Biochemist: Our target is a DUF86 domain-containing protein, and this sequence may be just one domain of it: MKDDLAYIEHIKEAISKILKYTQNLTREGFEENPMVQDAVIRNIEIIGEATKNISSEMTSSYEKIPWKEMAGMRDKLIHDYMGVEIDVVWKTIELDIPDLDKLLKDIET
The starting binder is a nanobody of 113 residues: DVQLVESGGGLVQPGGSLRLSCAASESISSLMILAWYRQGPGEQRELVAVIYGSGRAVYADSVKGRFTISRDNAKNMVYLLMSNLRPEDTAVYYCNRGDREPWGQGTQVTVSS

Predicted complex (target, then binder):
């Protein structure tokens, strides 16, 4: 409850950082920038970890948010081909992060 | 950029059934959210159903028990099975990734006797 809003604020902050770090990058620019890659991956891990700590009461109240998919974001990036798949990270930035940004605005923190 | 193309609309009688299809230009297995929307004459576009990567679905109250959203990741397809159709279900139906530009052309569903 009180802790839930703190975790959601951490998720929102992580989303904002990912958007800020990548707002002027092409896919090719992202591929050539290991520092930004590491920063984005770390913030995706924050989203996943924070989501795992959100109570069932909160997740039931906001059923339209893809809580299970958010919790699994880190695992999806890491398990293929013994490393991070940059294409998957870029698709996450391009598609999922903006969708989450819109959806989470409905939760006041 | 994922392109989503709707099809399967048509004219159907009240009480009838119809299945809408949405073909994606890229693999949908990585997409967290896929949804059907509809826009009736003179109306704003409204959410009809959402399907998540896990397979969990959420429905607008007006269609619960009558519509079923599904996804087939192997075929890159999203479906909307519409049953017990009513005249108020008449609309252009759109497939989208969660209210994001660009929107497709949609597929017209008309329910009338």
């Amino acid at each position: 409850m009180k802790d839930d809003l703190a975790y959601i604020e951490h998720i929102k902050e992580a989303i904002s950082k990912i958007l800020k770090y990548t707002q002027n990058l092409t896919r090719e620019g992202f591929e050539e920038n290991p520092m930004v890659q590491d920063a984005v991956i770390r913030n995706i891990e924050i989203i996943g970890e924070a989501t795992k700590n959100i109570s069932s009461e909160m997740t039931s109240s906001y059923e339209k948010i893809p809580w299970k998919e958010m919790a699994g974001m880190r695992d999806k990036l890491i398990h293929d081909y013994m490393g991070v798949e940059i294409d998957v990270v870029w698709k996450t930035i391009e598609l999922d992060i903006p969708d989450l940004d819109k959806l989470l605005k409905d939760i006041e923190t | 950029d994922v392109q989503l193309v709707e099809s399967g609309g048509g004219l159907v009688q009240p009480g009838g059934s119809l299945r809408l299809s949405c073909a994606a230009s890229e693999s949908i297995s990585s997409l967290m959210i896929l949804a059907w929307y509809r826009q009736g004459p003179g109306e704003q576009r409204e959410l009809v159903a959402v399907i998540y990567g896990s397979g969990r679905a959420v429905y607008a109250d007006s269609v619960k028990g009558r519509f079923t959203i599904s996804r087939d990741n192997a075929k890159n397809m999203v479906y909307l099975l519409m049953s017990n159709l009513r005249p108020e279900d008449t609309a252009v139906y759109y497939c989208n990734r969660g209210d994001r530009e660009p929107w497709g052309q949609g597929t017209q569903v008309t329910v009338s006797s």
Residues are numbered sequentially along each chain. Where on the target does the nanobody sit?

Structural biologist: On a mostly helical surface. The target's Pro66, Met70, Met73, Leu95, Leu100 and Leu103 offer nonpolar contact, with charged residues such as Lys64, Glu69, Lys91, Asp99 and Lys102 around them. In the starting design, CDR1 places Met32 and Ile33 on the nonpolar part, CDR2 runs along the target's Glu63 to Glu69, and Arg97 and Arg100 of CDR3 form salt bridges with the target's Asp99. The structures here are modelled, and every statement about binding is a computer's forecast, not a measurement.

Biochemist: The first round is S54G, in CDR2. Ser54 hydrogen-bonds to the target's Glu69 through both its backbone and its side chain. What happens?

Structural biologist: The mutant is predicted to bind worse, so the starting design remains the incumbent. The model gives no reliable placement for Gly54. Probably the loss of the serine hydroxyl matters, since glycine has no side chain to bond with Glu69.

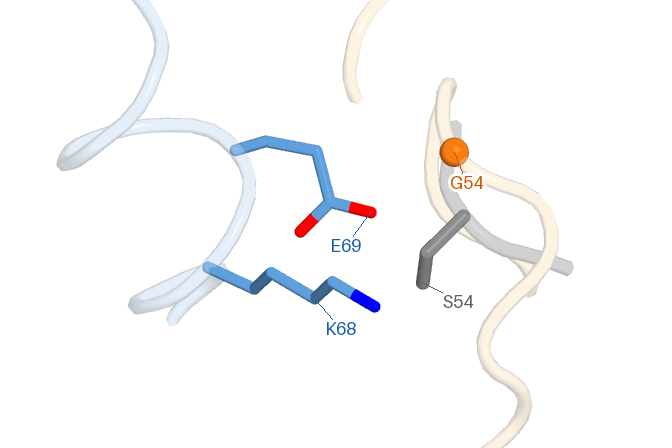
S54G in close-up with the target's Lys68 and Glu69; the old side chain is gray, the new one orange and the target's residues blue. These views use one predicted model apiece and draw its polar contacts as dashes; the text goes by what most predictions agree on, which may be fewer bonds.

Biochemist: Next is Y52R, also in CDR2. Tyr52 lies against the target's Lys64 and Pro66, and its side chain hydrogen-bonds to the backbone of Lys64.

Structural biologist: Arginine is predicted to bind worse here, and the incumbent stays. Its position at the interface is uncertain in the model. A likely reason is that the mutation trades an aromatic ring for a positive charge close to the target's Lys64.

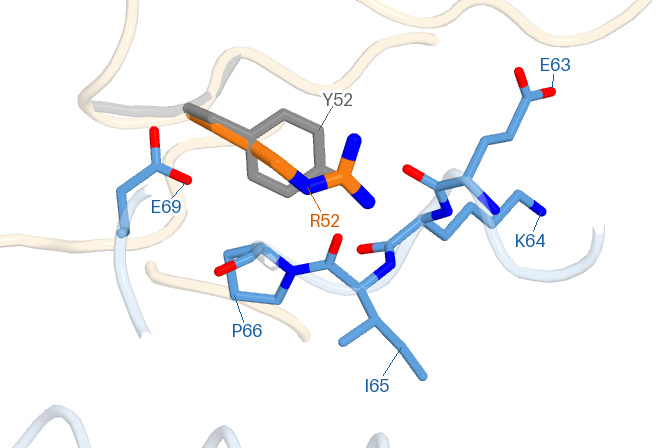
Y52R, laid onto the earlier design's pose, with the target's Glu63, Lys64, Ile65, Pro66 and Glu69.

Biochemist: Now three at once: S30T + I33V + S54T. In CDR1, the backbone of Ser30 hydrogen-bonds to the target's Lys76, and Ile33 packs against Pro66 and Leu103. Ser54 has its two kinds of bond to Glu69.

Structural biologist: Together they are predicted to bind worse, and none is kept. No dependable contacts can be read for the three new residues. Valine's smaller size may cost some packing at position 33, but this round can't separate the mutations.

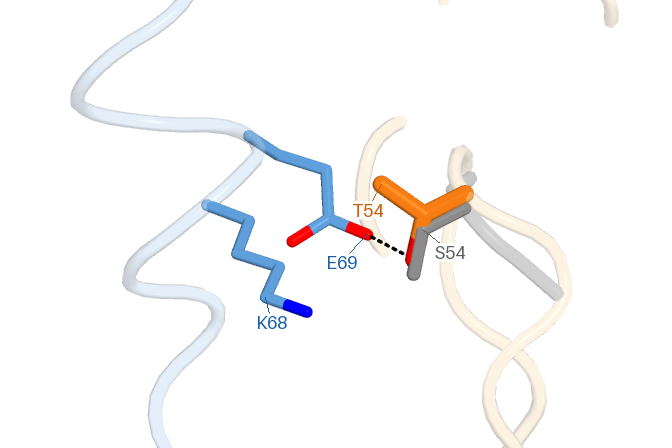
The S54T mutation with the target's Lys68 and Glu69.

Biochemist: R56N comes next. Arg56, in CDR2, reaches the backbone of the target's Glu63 and Ile65 with side-chain hydrogen bonds.

Structural biologist: Asparagine, too, is predicted to bind worse than the incumbent, which is unchanged. The model can't place Asn56 with confidence. Asparagine is polar but much shorter, so it may not reach those backbone groups.

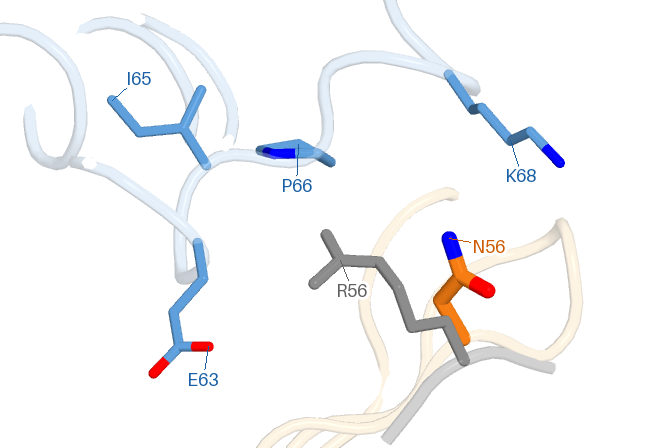
R56N with the target's Glu63, Ile65, Pro66 and Lys68.

Biochemist: Back to position 52 with Y52F. This takes only the hydroxyl off the tyrosine, and with it the side-chain hydrogen bond to the backbone of Lys64.

Structural biologist: This one is predicted to bind better, and Phe52 enters the incumbent. The ring now packs on the target's Lys64, Ile65, Pro66 and Glu69. It seems that a purely nonpolar ring suits this spot, and that the broader packing makes up for the lost bond.

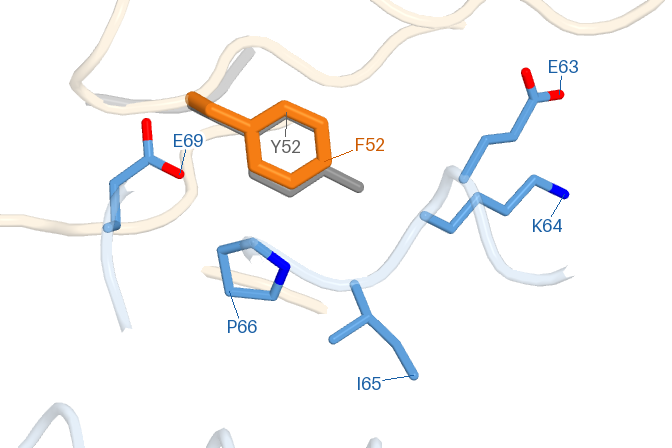
Y52F with the target's Glu63, Lys64, Ile65, Pro66 and Glu69.

Biochemist: On that background, G53H. Gly53 touches the target only through a backbone hydrogen bond to Glu69.

Structural biologist: Histidine is predicted to bind much worse, so Gly53 stays. The modelled position of His53 isn't trustworthy. The mutation adds a ring that is both bulky and polar, and this result can't say which property hurts.

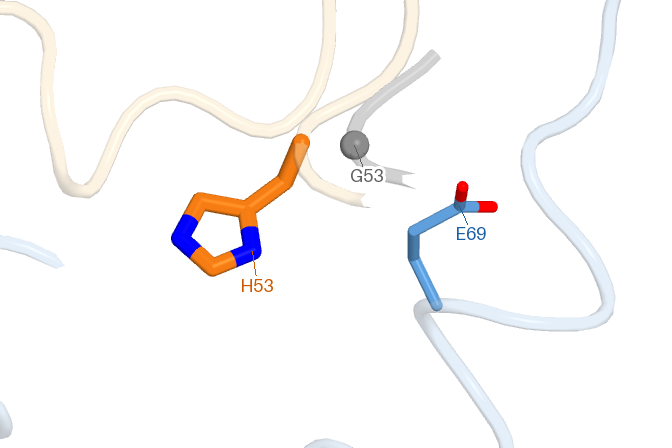
G53H with the target's Glu69.

Biochemist: Another triple: S30E + R56K + R97Y. Ser30 gives its backbone bond to Lys76, and Arg56 its side-chain bonds to the backbone of Glu63 and Ile65. Arg97, in CDR3, packs on the target's Leu95 and forms a salt bridge with its Asp99.

Structural biologist: The combination is predicted to bind much worse, and the incumbent holds. None of the three has a clear modelled position. Tyr97 has no positive charge to pair with the target's Asp99, which may contribute, but the shares can't be divided.

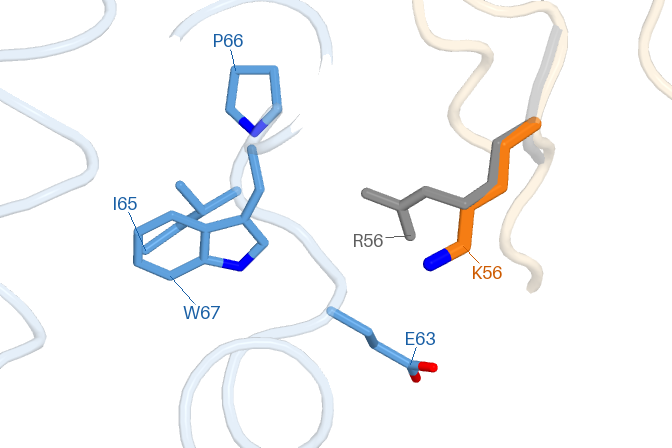
The R56K mutation, laid onto the earlier design's pose, with the target's Glu63, Ile65, Pro66 and Trp67.

Biochemist: R56L is a single mutation at one of those positions, replacing the same arginine and its bonds to the backbone of Glu63 and Ile65.

Structural biologist: It, too, is predicted to bind much worse, and Arg56 remains. Leu56 isn't confidently placed. Leucine's side chain can't hydrogen-bond at all, which is the simplest explanation.

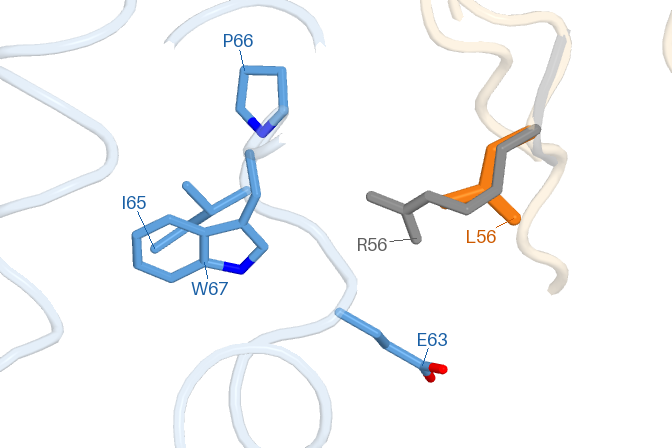
R56L, laid onto the earlier design's pose, with the target's Glu63, Ile65, Pro66 and Trp67.

Biochemist: I33T, then. Ile33 packs on the target's Pro66 and Leu103.

Structural biologist: A large drop: threonine is predicted to bind much worse, and Ile33 is retained. The contacts of Thr33 can't be read reliably. Threonine is smaller and carries a hydroxyl, probably a poor exchange against two nonpolar neighbors.

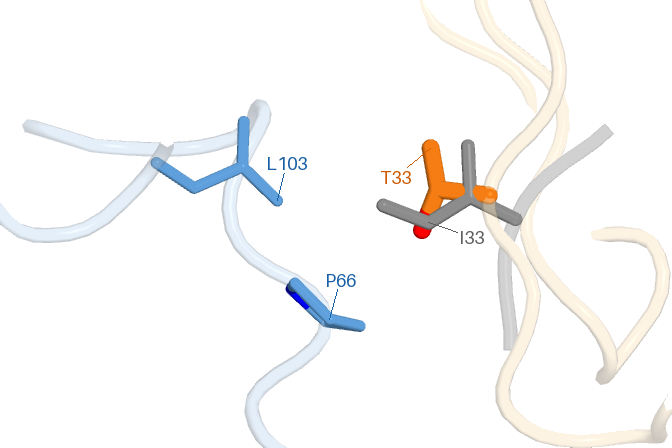
I33T with the target's Pro66 and Leu103.

Biochemist: Now G98N, in CDR3. Gly98 makes only slight contact with the target's Lys102.

Structural biologist: Asparagine is predicted to bind much better, and it joins Phe52 in the incumbent. Asn98 packs on the target's Asp99, hydrogen-bonds to that residue's backbone with its side chain, and bonds to Lys102 through its own backbone. Arg100 of the binder also gains a side-chain bond to the backbone of Pro98. Presumably the gain comes from having a small polar side chain where glycine has none.

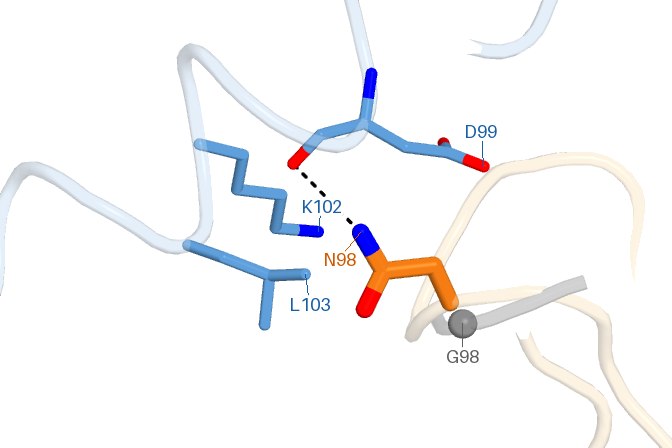
G98N with the target's Asp99, Lys102 and Leu103.

Biochemist: F52Y + V58N + N98E alters three contact residues. Phe52 packs on the target's Lys64, Ile65 and Pro66. Val58, in CDR2, packs on Glu63 and Lys64. Asn98 has the contacts you just described.

Structural biologist: The trio is predicted to bind much worse, and all three old residues stay. The model is unsure where the new ones sit. Glu98 would bring a negative charge near the target's Asp99, a plausible problem, though no mutation here is tested alone.

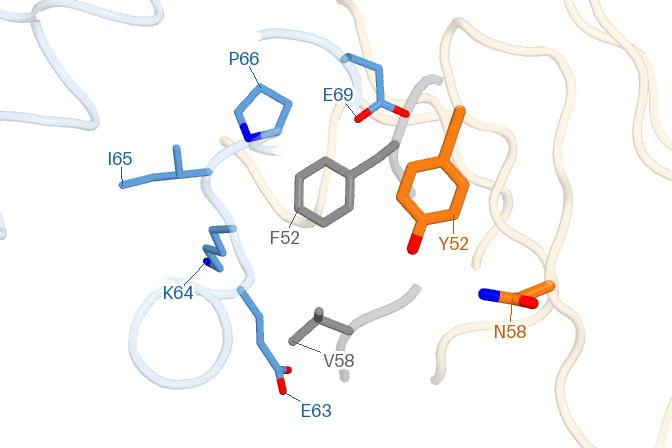
The F52Y and V58N mutations with the target's Glu63, Lys64, Ile65, Pro66 and Glu69.

Biochemist: N98Y puts a large aromatic residue at position 98, in place of the asparagine that bonds to Asp99 and Lys102.

Structural biologist: Tyrosine is predicted to bind much worse, so Asn98 stays. Tyr98 packs on the target's Leu103 but loses the contacts with Asp99 and Lys102. Elsewhere, Met32 no longer packs on Met70, nor Val58 on Lys64. Tyrosine's size is the likely trouble.

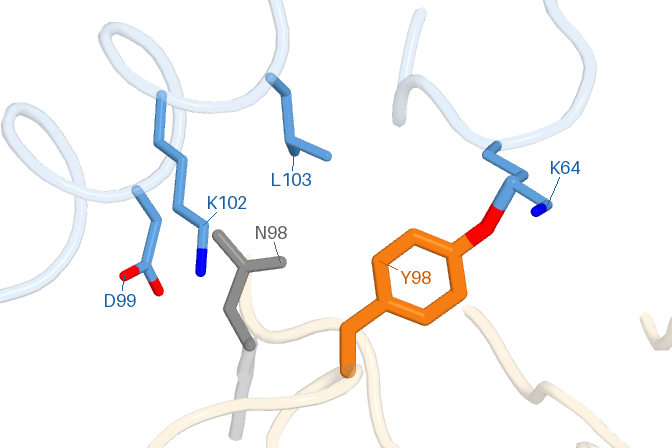
N98Y with the target's Lys64, Asp99, Lys102 and Leu103.

Biochemist: S54R returns to CDR2. In the incumbent, Ser54 packs on the target's Lys68 and bonds to Glu69 through both backbone and side chain.

Structural biologist: Arginine is predicted to bind much worse, and serine is kept. Arg54 still packs on Lys68 and Glu69 and keeps the backbone bond, losing only the side-chain one. Putting a long, positively charged side chain beside Lys68 may be unfavorable, but the contacts alone don't explain so large a drop.

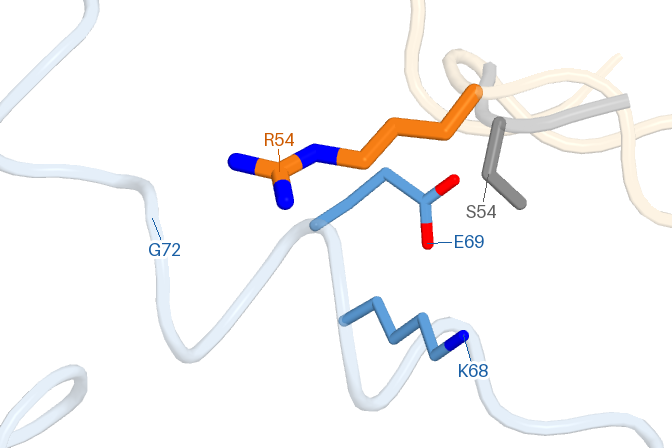
S54R with the target's Lys68, Glu69 and Gly72.

Biochemist: R97L tests position 97 alone. Arg97 packs on the target's Leu95, hydrogen-bonds to its backbone through the side chain, and forms the salt bridge with Asp99.

Structural biologist: Leucine is predicted to bind much worse, and Arg97 stays. Leu97 has no reliable modelled position. Without a positive charge it can't pair with the target's Asp99, which probably accounts for much of the loss.

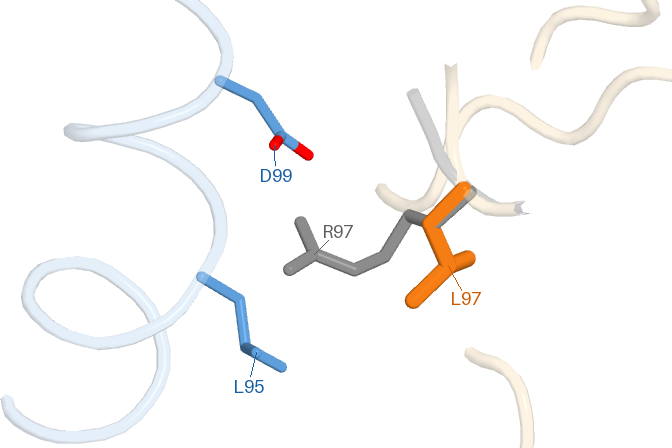
R97L, laid onto the earlier design's pose, with the target's Leu95 and Asp99.

Biochemist: G53L is a second mutation at Gly53, whose backbone bonds to Glu69.

Structural biologist: It is predicted to bind about as well as the incumbent, which therefore stands. Leu53 keeps the backbone bond and packs on Glu69, while Met32 loses its packing on Pro66 and Met70. Those changes may offset each other. Added bulk alone, then, doesn't explain the histidine result.

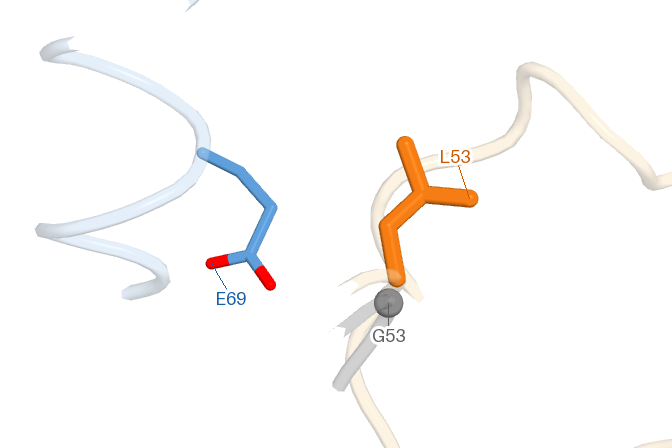
G53L with the target's Glu69.

Biochemist: S54G + N98A + D99E is next. Ser54 and Asn98 have the contacts already described. The binder's own Asp99 bonds to the target's Lys102 through its backbone and forms a salt bridge with it.

Structural biologist: As a set, they are predicted to bind better, and all three enter the incumbent. Gly54 keeps its backbone bond to Glu69. Ala98 packs on the target's Asp99, Lys102 and Leu103, while the binder's Glu99 hardly contacts Lys102. Val2 gains packing on Leu95, Arg97 now packs on Asp99 instead of Leu95, and Arg56 loses its bonds to Glu63 and Ile65. Ala98's small nonpolar side chain may help beside Leu103, but the credit can't be assigned. S54G alone did worse in the starting design.

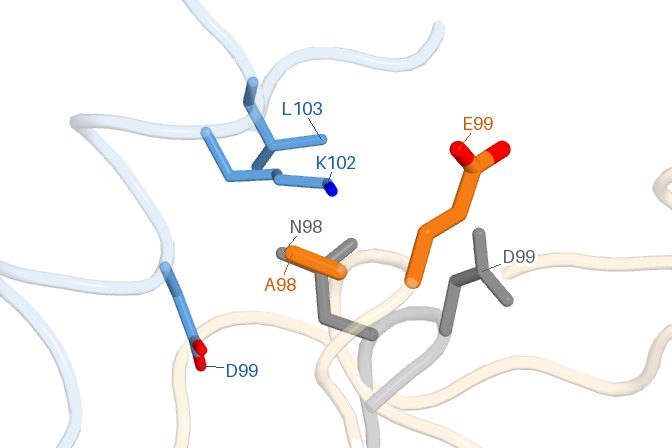
The N98A and D99E mutations with the target's Asp99, Lys102 and Leu103.

Biochemist: A98L enlarges that alanine, which packs on the target's Asp99, Lys102 and Leu103.

Structural biologist: Leucine is predicted to bind worse, and Ala98 remains. Yet Leu98 keeps all three packing contacts and adds a backbone bond to Lys102. Arg56 regains its two bonds, and Arg97 shifts its packing from Asp99 back to Leu95. These contacts don't explain the result.

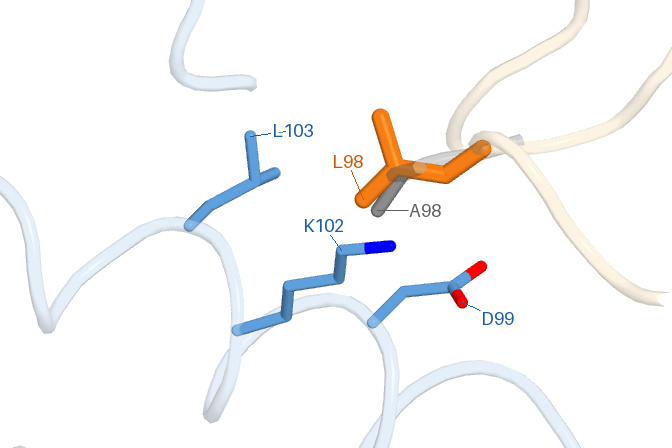
A98L with the target's Asp99, Lys102 and Leu103.

Biochemist: Which design is the overall best?

Structural biologist: The incumbent from the S54G + N98A + D99E round. Relative to the start it carries Y52F, S54G, G98A and D99E, and it is predicted to bind much better: DVQLVESGGGLVQPGGSLRLSCAASESISSLMILAWYRQGPGEQRELVAVIFGGGRAVYADSVKGRFTISRDNAKNMVYLLMSNLRPEDTAVYYCNRAEREPWGQGTQVTVSS

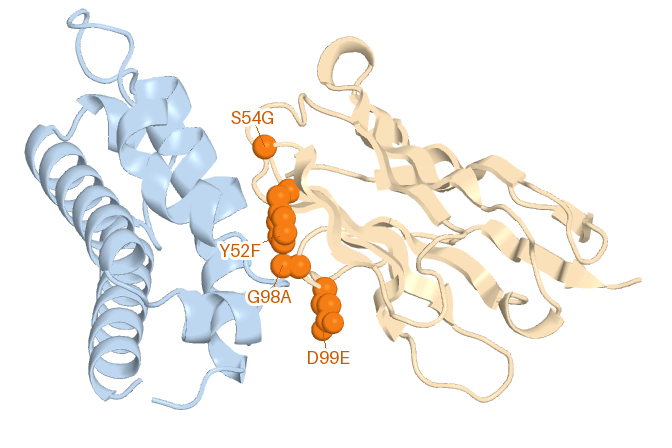
The whole final complex, target pale blue and binder pale orange, with the side chains that differ from the start as orange spheres.

Biochemist: So what does this target want from a binder?

Structural biologist: The predictions favor a nonpolar center held by a few well-placed polar contacts. Position 52 wants a phenylalanine ring over the target's Lys64, Ile65 and Pro66, not arginine. Position 33 wants isoleucine against Leu103, and threonine is costly. Met32 touches much of the nonpolar surface, though no round changes it.

Position 97 wants arginine for the target's Asp99. Arginine is also the best residue tried at 56, although its bonds to the target are absent from the final model, so their value is unclear. Gly53 and Gly54 both bond to Glu69 through their backbones. At 53, leucine is tolerated but histidine is not. At 54, avoid arginine; glycine is favored only as part of a set.

Position 98 wants something small. Asparagine clearly improves on glycine, and alanine does well within a set, while tyrosine and leucine do worse. Glutamate at 98 appears only in a failed combination, so the warning against a negative charge there is tentative. The same caution covers Glu99 in the binder, whose own contribution is never isolated.